Student: Let's open on the patch of the target that the binder covers. What is it like?

Tutor: The target is PadR, a bacterial transcriptional regulator. The patch joins a helical stretch, with Glu45, Tyr49, Pro50, Arg56 and Arg57, to strands carrying Leu61, Asp62, Tyr63, Glu64, Trp65 and Lys75, and Pro72 and Pro73 sit in a loop beside them. So it mixes both charges with exposed rings. Everything we discuss, structures and outcomes alike, is computed by a model; no assay has measured any of it.

Student: Here are the sequences, with residues numbered straight along each chain.
Target: MDPDKYNTLRKGLLEFLILGIVSSGRVYVAEMMQRLSKTDFATQEGTLYPLLSKMRREQLLDYEWQESETGPPRKYYKLAAAGRKQLAEFREYWKSLTSLIDELGKPSCK
Starting antibody, heavy-chain and light-chain variable domains: VH: EVQLVQSGAEVKKPGESLKISCKGSGYSFTSYYIGWVRQMPGKGLEWMGFIKPDNSKTNYAPSFQGQVTISADKSISTAYLQWSSLKASDTAMYYCARMPDPTDEGVYGSWGQGTLVTVSS VL: DIQMTQSPSSLSASVGDRVTITCRASQSVYDELAWYQQKPGKAPKLLIYAADNLQSGVPSRFSGSGSGTDFTLTISSLQPEDFATYYCQQYHYLPLTFGQGTKVEIK

Tutor: In the starting model, heavy-chain Phe50 rests against target Trp65, light-chain Tyr30 hydrogen-bonds to Glu45, and light-chain Glu32 forms salt bridges with Arg56 and Lys75. This design is the first incumbent.

Student: First step: light-chain Leu94 to Phe, in CDR-L3. Can it out-bind the incumbent?

Tutor: Leu94 packs against target Trp65 and Pro73. The prediction is no, it falls short, and the incumbent stays. The model finds no settled pose for Phe94, so the reason is uncertain; perhaps the larger ring fits less easily than leucine.

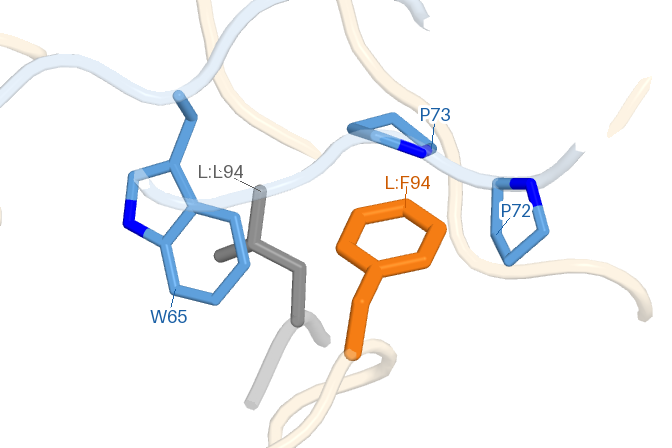
Light-chain Leu94 to Phe near target Trp65, Pro72 and Pro73, with the old side chain gray, the new one orange and the target's residues blue. Each close-up shows one of several predicted models, with close polar atoms joined by dashes; the text follows the consensus of the predictions, so the two can differ.

Student: Next, light-chain Tyr93 to Gln, in the same loop. Where does it land?

Tutor: Tyr93 only grazes target Trp65. The variant is predicted to land below the incumbent, which is kept. Gln93 has no reliable placement, and so slight an original contact doesn't explain the loss.

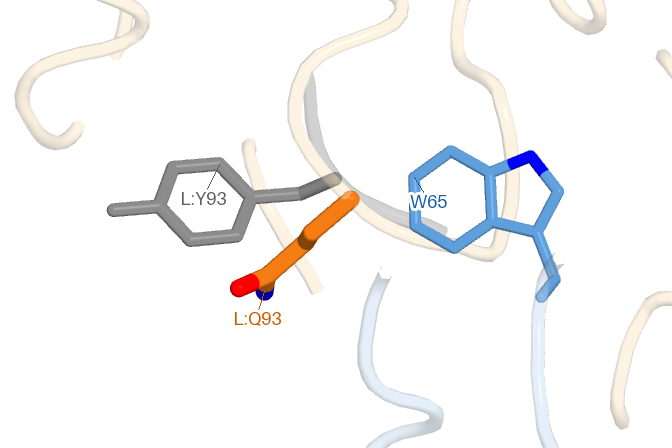
Light-chain Tyr93 to Gln, with target Trp65.

Student: Now a pair on the heavy-chain: Lys52 to Asn in CDR-H2 and Asp104 to Glu in CDR-H3. Is it predicted to bind more strongly?

Tutor: Lys52 sits near target Lys78, a like charge, and Asp104 just brushes Gln59. No, the pair appears to bind much more weakly, so neither substitution is kept. That is surprising, since Asn52 removes a charge that faces its like. With no trustworthy pose for the variant, the contacts can't explain it or divide the blame.

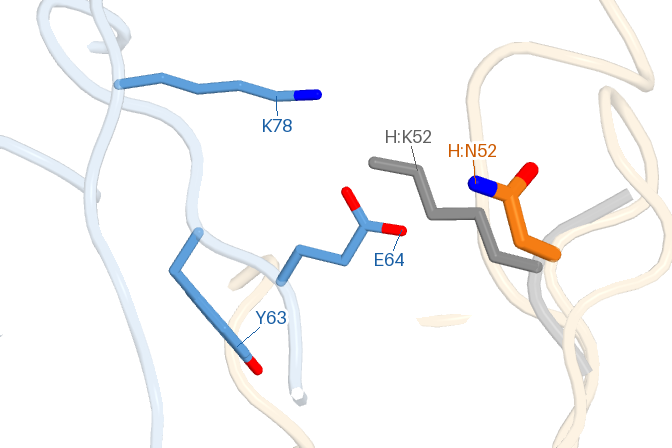
Heavy-chain Lys52 to Asn, the variant laid onto the earlier design's pose, with target Tyr63, Glu64 and Lys78.

Student: Heavy-chain Asp101 to Thr, in CDR-H3. What is the expected outcome?

Tutor: Asp101 makes no steady contact with the target here. Binding is likely impaired relative to the incumbent, which carries on unchanged. The model doesn't settle where Thr101 goes, and nothing in the contacts accounts for the drop.

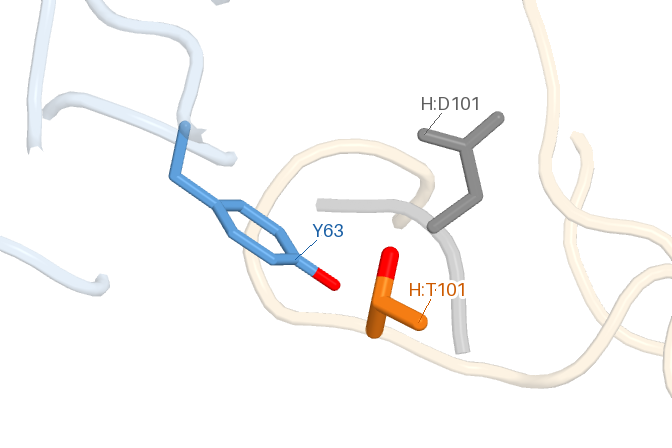
Heavy-chain Asp101 to Thr, with target Tyr63.

Student: What does light-chain Asn53 to Tyr, in CDR-L2, do to affinity for the target?

Tutor: Asn53 lightly touches target Arg57. The substitution is predicted to lower affinity by a wide margin, and Asn53 stays. Tyr53 gets no dependable pose; its much greater bulk may be hard to fit here, though that is only an inference.

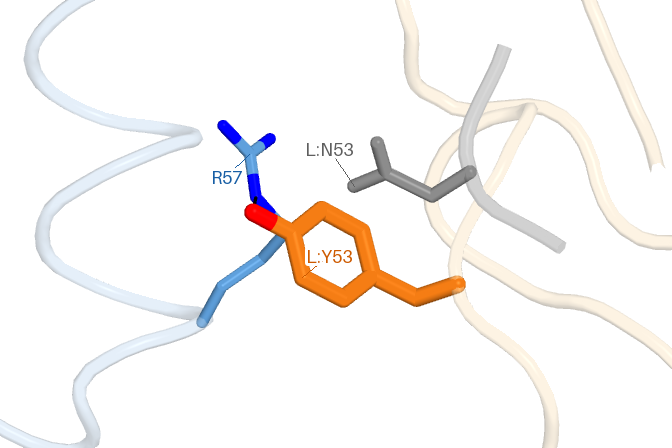
Light-chain Asn53 to Tyr, with target Arg57.

Student: Heavy-chain Tyr33 to Val, in CDR-H1. Can that out-bind the incumbent?

Tutor: Tyr33 packs against target Glu64 and Trp65, and its side chain hydrogen-bonds to the backbone of Trp65. No, the variant is predicted to fall far short, and Tyr33 remains. No clear pose emerges for Val33, but valine has neither an aromatic ring nor a hydroxyl, so it probably can't replace those contacts.

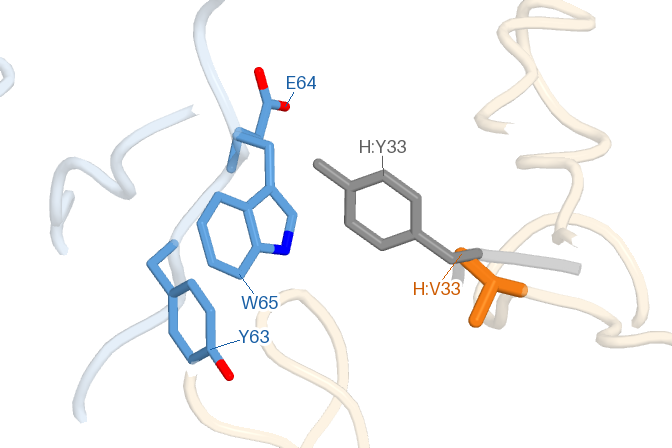
Heavy-chain Tyr33 to Val, with target Tyr63, Glu64 and Trp65.

Student: Another heavy-chain pair: Ser31 to Asp in CDR-H1, with Lys52 to Asn again. Where does it land?

Tutor: Ser31 has no steady target contact, and Lys52 is still close to the like-charged Lys78. The pair is predicted to land below the incumbent, so both original residues stay. Neither new side chain is placed with confidence, and the contacts give no reason or way to separate the two.

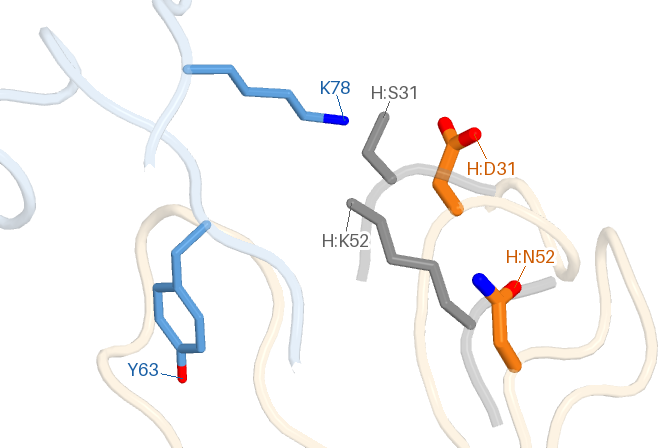
Heavy-chain Lys52 to Asn and Ser31 to Asp, with target Tyr63 and Lys78.

Student: Heavy-chain Met99 to Thr and Glu105 to Lys, both in CDR-H3. Is the pair predicted to bind more strongly?

Tutor: Met99 has no steady target contact, while Glu105 packs against Arg57. Yes, it appears to bind more strongly, and both substitutions go into the new incumbent. Lys105 now forms a salt bridge with target Asp62 and packs on Tyr63 and Trp65; Thr99 still touches nothing steadily. The opposite charge of Asp62 likely suits lysine, though the two changes came together and the gain can't be firmly assigned.

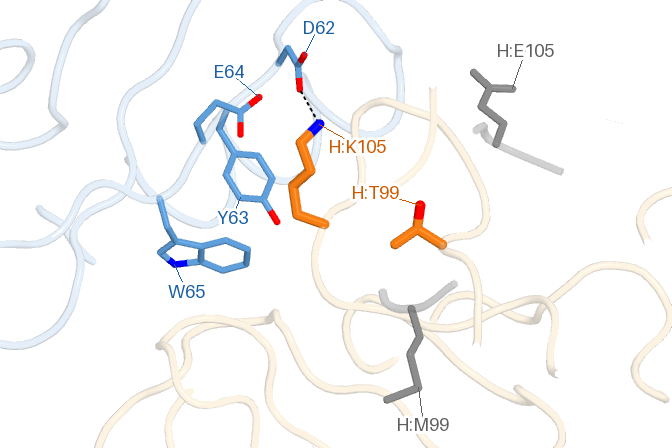
Heavy-chain Glu105 to Lys and Met99 to Thr, the old binder laid onto the new pose, with target Asp62, Tyr63, Glu64 and Trp65.

Student: Back to heavy-chain Asp101, this time to Tyr. What is the expected outcome?

Tutor: In the new incumbent, Asp101 forms a salt bridge with target Arg56. Even so, binding is likely improved, and Tyr101 is carried forward. Tyr101 itself only skims Arg57 and Gln59, but light-chain Glu32 now pairs with Arg56, and heavy-chain Thr103 packs on Leu61. Perhaps Glu32 makes up for the lost acid.

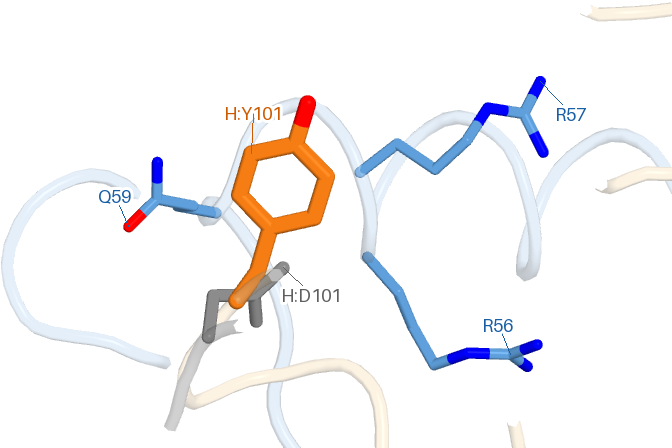
Heavy-chain Asp101 to Tyr, with target Arg56, Arg57 and Gln59.

Student: What does light-chain Leu96 to Asp, in CDR-L3, do to affinity?

Tutor: Leu96 makes slight contact with target Trp65. The prediction is that affinity drops sharply, so Leu96 stays. Asp96 has no steady target contact; a charged group probably sits poorly where an oily one lay beside an aromatic ring.

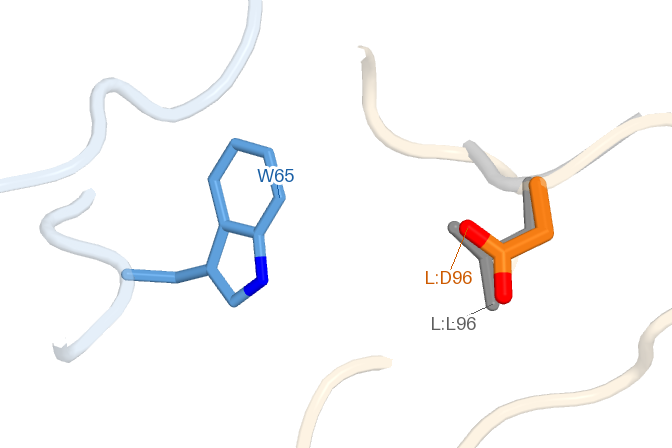
Light-chain Leu96 to Asp, with target Trp65.

Student: Light-chain Tyr91 to Phe, also in CDR-L3: can it out-bind the incumbent?

Tutor: Tyr91 lightly touches target Arg56, Trp65 and Lys75. No, it is predicted to tie, and the incumbent keeps Tyr91. The backbone of Phe91 hydrogen-bonds to Lys75, a link that doesn't need the tyrosine hydroxyl, which may be why losing that group costs little.

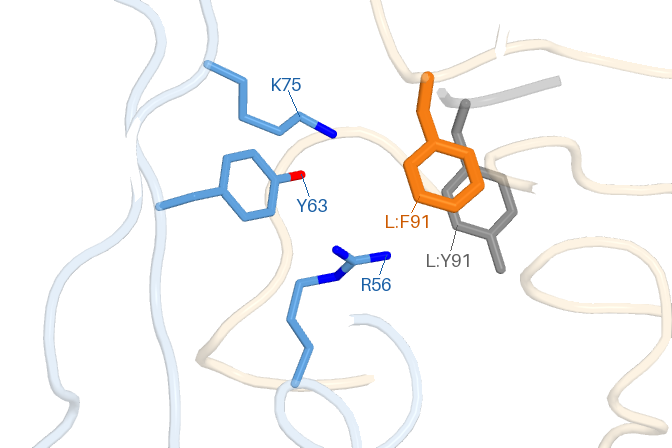
Light-chain Tyr91 to Phe, with target Arg56, Tyr63 and Lys75.

Student: Heavy-chain Lys105 to Pro. Where does it land?

Tutor: Lys105 holds the salt bridge with target Asp62 and packs on Tyr63. The variant is predicted to land far below the incumbent, so Lys105 stays. Pro105 still packs on Tyr63 and Trp65, but it has no charge to offer Asp62, which likely matters. Heavy-chain Tyr33 also loses its hydrogen bond to Glu64.

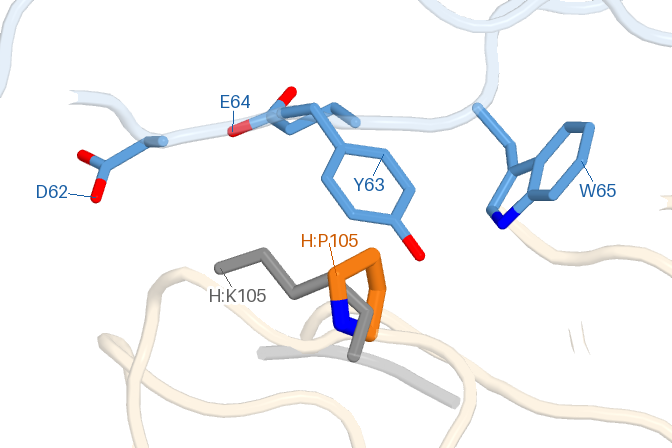
Heavy-chain Lys105 to Pro, with target Asp62, Tyr63, Glu64 and Trp65.

Student: Heavy-chain Asn59 to Ser, in CDR-H2. Is it predicted to bind more strongly?

Tutor: Asn59 hydrogen-bonds to target Glu67. No, the variant appears comparable, and Asn59 is retained. Ser59 barely reaches Glu67, so that hydrogen bond seems to contribute little.

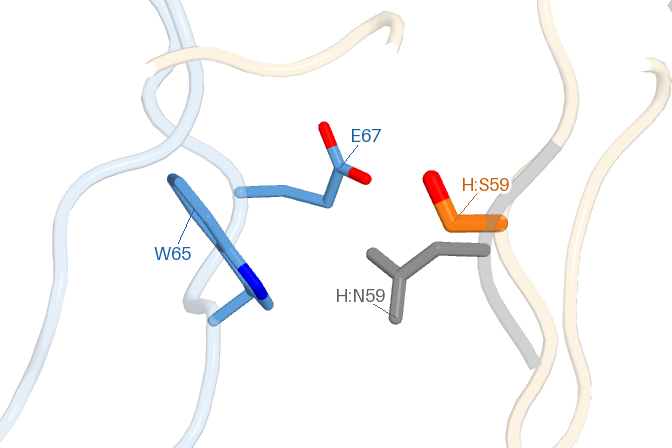
Heavy-chain Asn59 to Ser, with target Trp65 and Glu67.

Student: A pair across the chains: heavy-chain Thr103 to Ser, in CDR-H3, and light-chain Leu94 to Phe. What is the expected outcome?

Tutor: The side chain of Thr103 hydrogen-bonds to the backbone of target Arg56, and the residue packs on Arg56, Leu61 and Asp62. Leu94 packs on Trp65 and Pro73. Binding is likely badly impaired, and neither substitution is kept. Ser103 keeps only the packing on Arg56, perhaps because it lacks threonine's methyl group, while Phe94 holds the same neighbors as leucine. The loss still belongs to the pair.

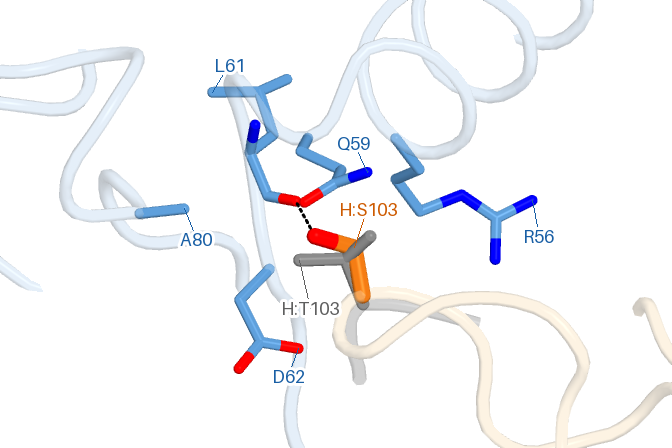
Heavy-chain Thr103 to Ser, with target Arg56, Gln59, Leu61, Asp62 and Ala80.

Student: Then heavy-chain Thr103 to Asp, with light-chain Tyr49 to Phe in the framework. What does that do to affinity?

Tutor: Thr103 has the contacts just described, and Tyr49 packs on target Arg57. The pair is predicted to lower affinity greatly, so both old residues stay. The model commits to no pose. An acid at 103 would sit near Asp62, a like charge, which may hurt, but the effect of Phe49 can't be separated.

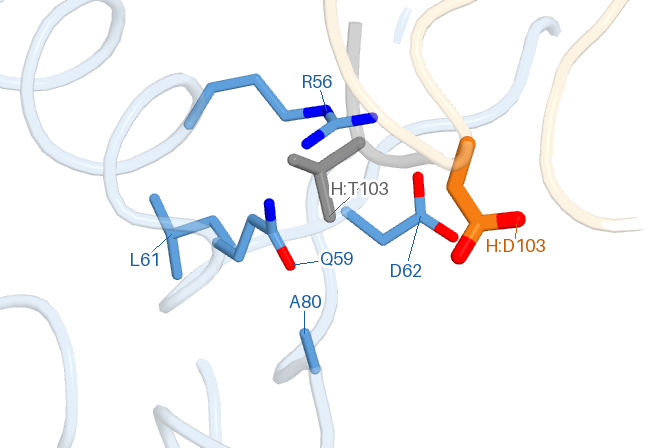
Heavy-chain Thr103 to Asp, with target Arg56, Gln59, Leu61, Asp62 and Ala80.

Student: Heavy-chain Asp104 to Glu, now on its own. Can it out-bind the incumbent?

Tutor: Asp104 has no steady target contact in this incumbent. Yes, it is predicted to, and Glu104 is carried forward. It forms a salt bridge with target Arg56 and a hydrogen bond to Tyr63. The longer acidic side chain probably reaches what aspartate doesn't.

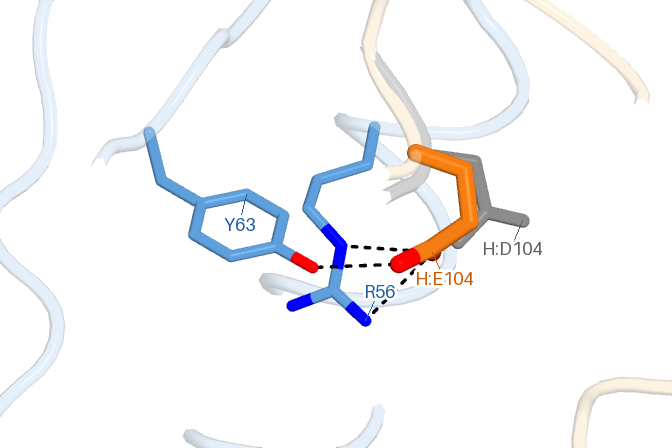
Heavy-chain Asp104 to Glu, with target Arg56 and Tyr63.

Student: Heavy-chain Ser31 to Asp, also alone this time. Where does it land?

Tutor: Ser31 touches nothing steadily. The variant is predicted to land on par, and the incumbent keeps Ser31. Asp31 makes no steady contact either, which fits a neutral result, although heavy-chain Lys57 loses a salt bridge with target Glu64.

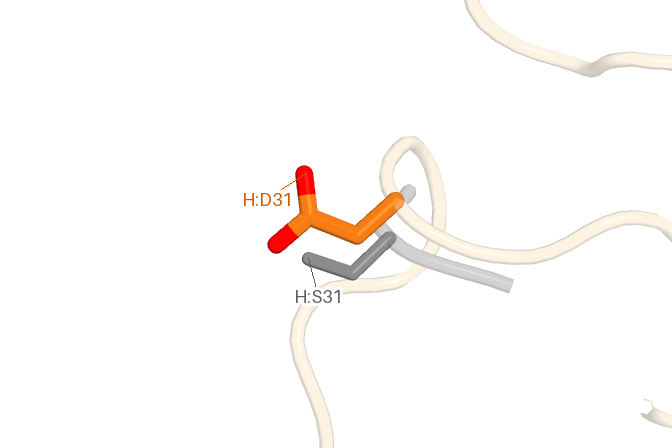
Heavy-chain Ser31 to Asp, with no target residue close enough to be drawn.

Student: Heavy-chain Lys52 to Asn together with light-chain Tyr93 to Gln. Is the pair predicted to bind more strongly?

Tutor: Lys52 now just touches target Glu64, and Tyr93 has no steady contact. Yes, it appears to bind more strongly, and both substitutions are adopted. Asn52 still only touches Glu64, while Gln93 packs on Pro72. That new contact may help, but the pair shares the credit, and the Lys57 salt bridge with Glu64 is lost.

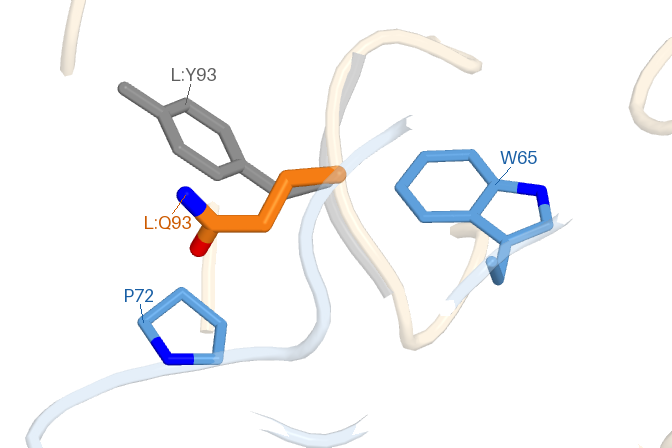
Light-chain Tyr93 to Gln, with target Trp65 and Pro72.

Student: So which design ends up best?

Tutor: This one, the product of that step. It carries heavy-chain Asn52, Thr99, Tyr101, Glu104 and Lys105, plus light-chain Gln93, and is predicted to bind far better than the start.
Best design, heavy-chain and light-chain variable domains: VH: EVQLVQSGAEVKKPGESLKISCKGSGYSFTSYYIGWVRQMPGKGLEWMGFINPDNSKTNYAPSFQGQVTISADKSISTAYLQWSSLKASDTAMYYCARTPYPTEKGVYGSWGQGTLVTVSS VL: DIQMTQSPSSLSASVGDRVTITCRASQSVYDELAWYQQKPGKAPKLLIYAADNLQSGVPSRFSGSGSGTDFTLTISSLQPEDFATYYCQQYHQLPLTFGQGTKVEIK

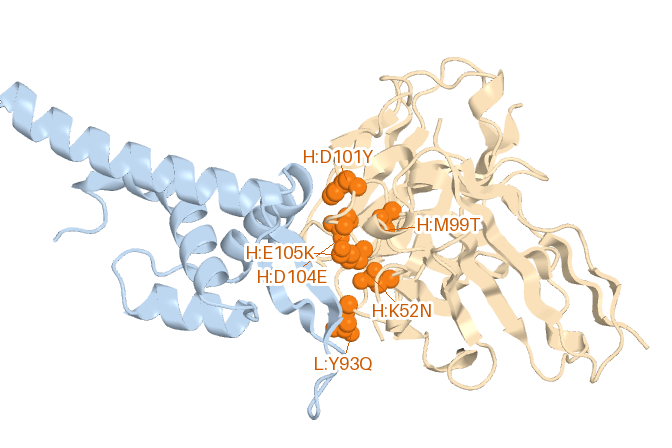
The whole final complex, target pale blue and binder pale orange, with the side chains that differ from the start as orange spheres.

Student: What, then, does this target want from a binder?

Tutor: The predictions favor a CDR-H3 that matches the target's charges. At heavy-chain 105 they favor a lysine facing Asp62, and proline there does badly. At 104 they favor glutamate, which reaches Arg56 and Tyr63, though it gained only after other changes were in place. Position 101 does better with tyrosine than with aspartate, and threonine did poorly there in the starting design. Threonine looks best kept at 103, although both replacements were tested alongside other substitutions.

Around Trp65, they favor tyrosine at heavy-chain 33 and leucine at light-chain 94 and 96; avoid a charge at 96. Keep the small asparagine at light-chain 53, beside Arg57, rather than a bulky tyrosine. Light-chain Tyr30 and Glu32 answer Glu45, Arg56 and Lys75 in the final model, but neither was varied.

Heavy-chain 31 and 59 and light-chain 91 tolerate the single changes tried in later incumbents. Heavy-chain Asn52 and light-chain Gln93 are favored only as a pair in the last background; earlier, Gln93 alone and Asn52 in other pairs did worse. So a substitution that fails in one design may merit another test once its surroundings change.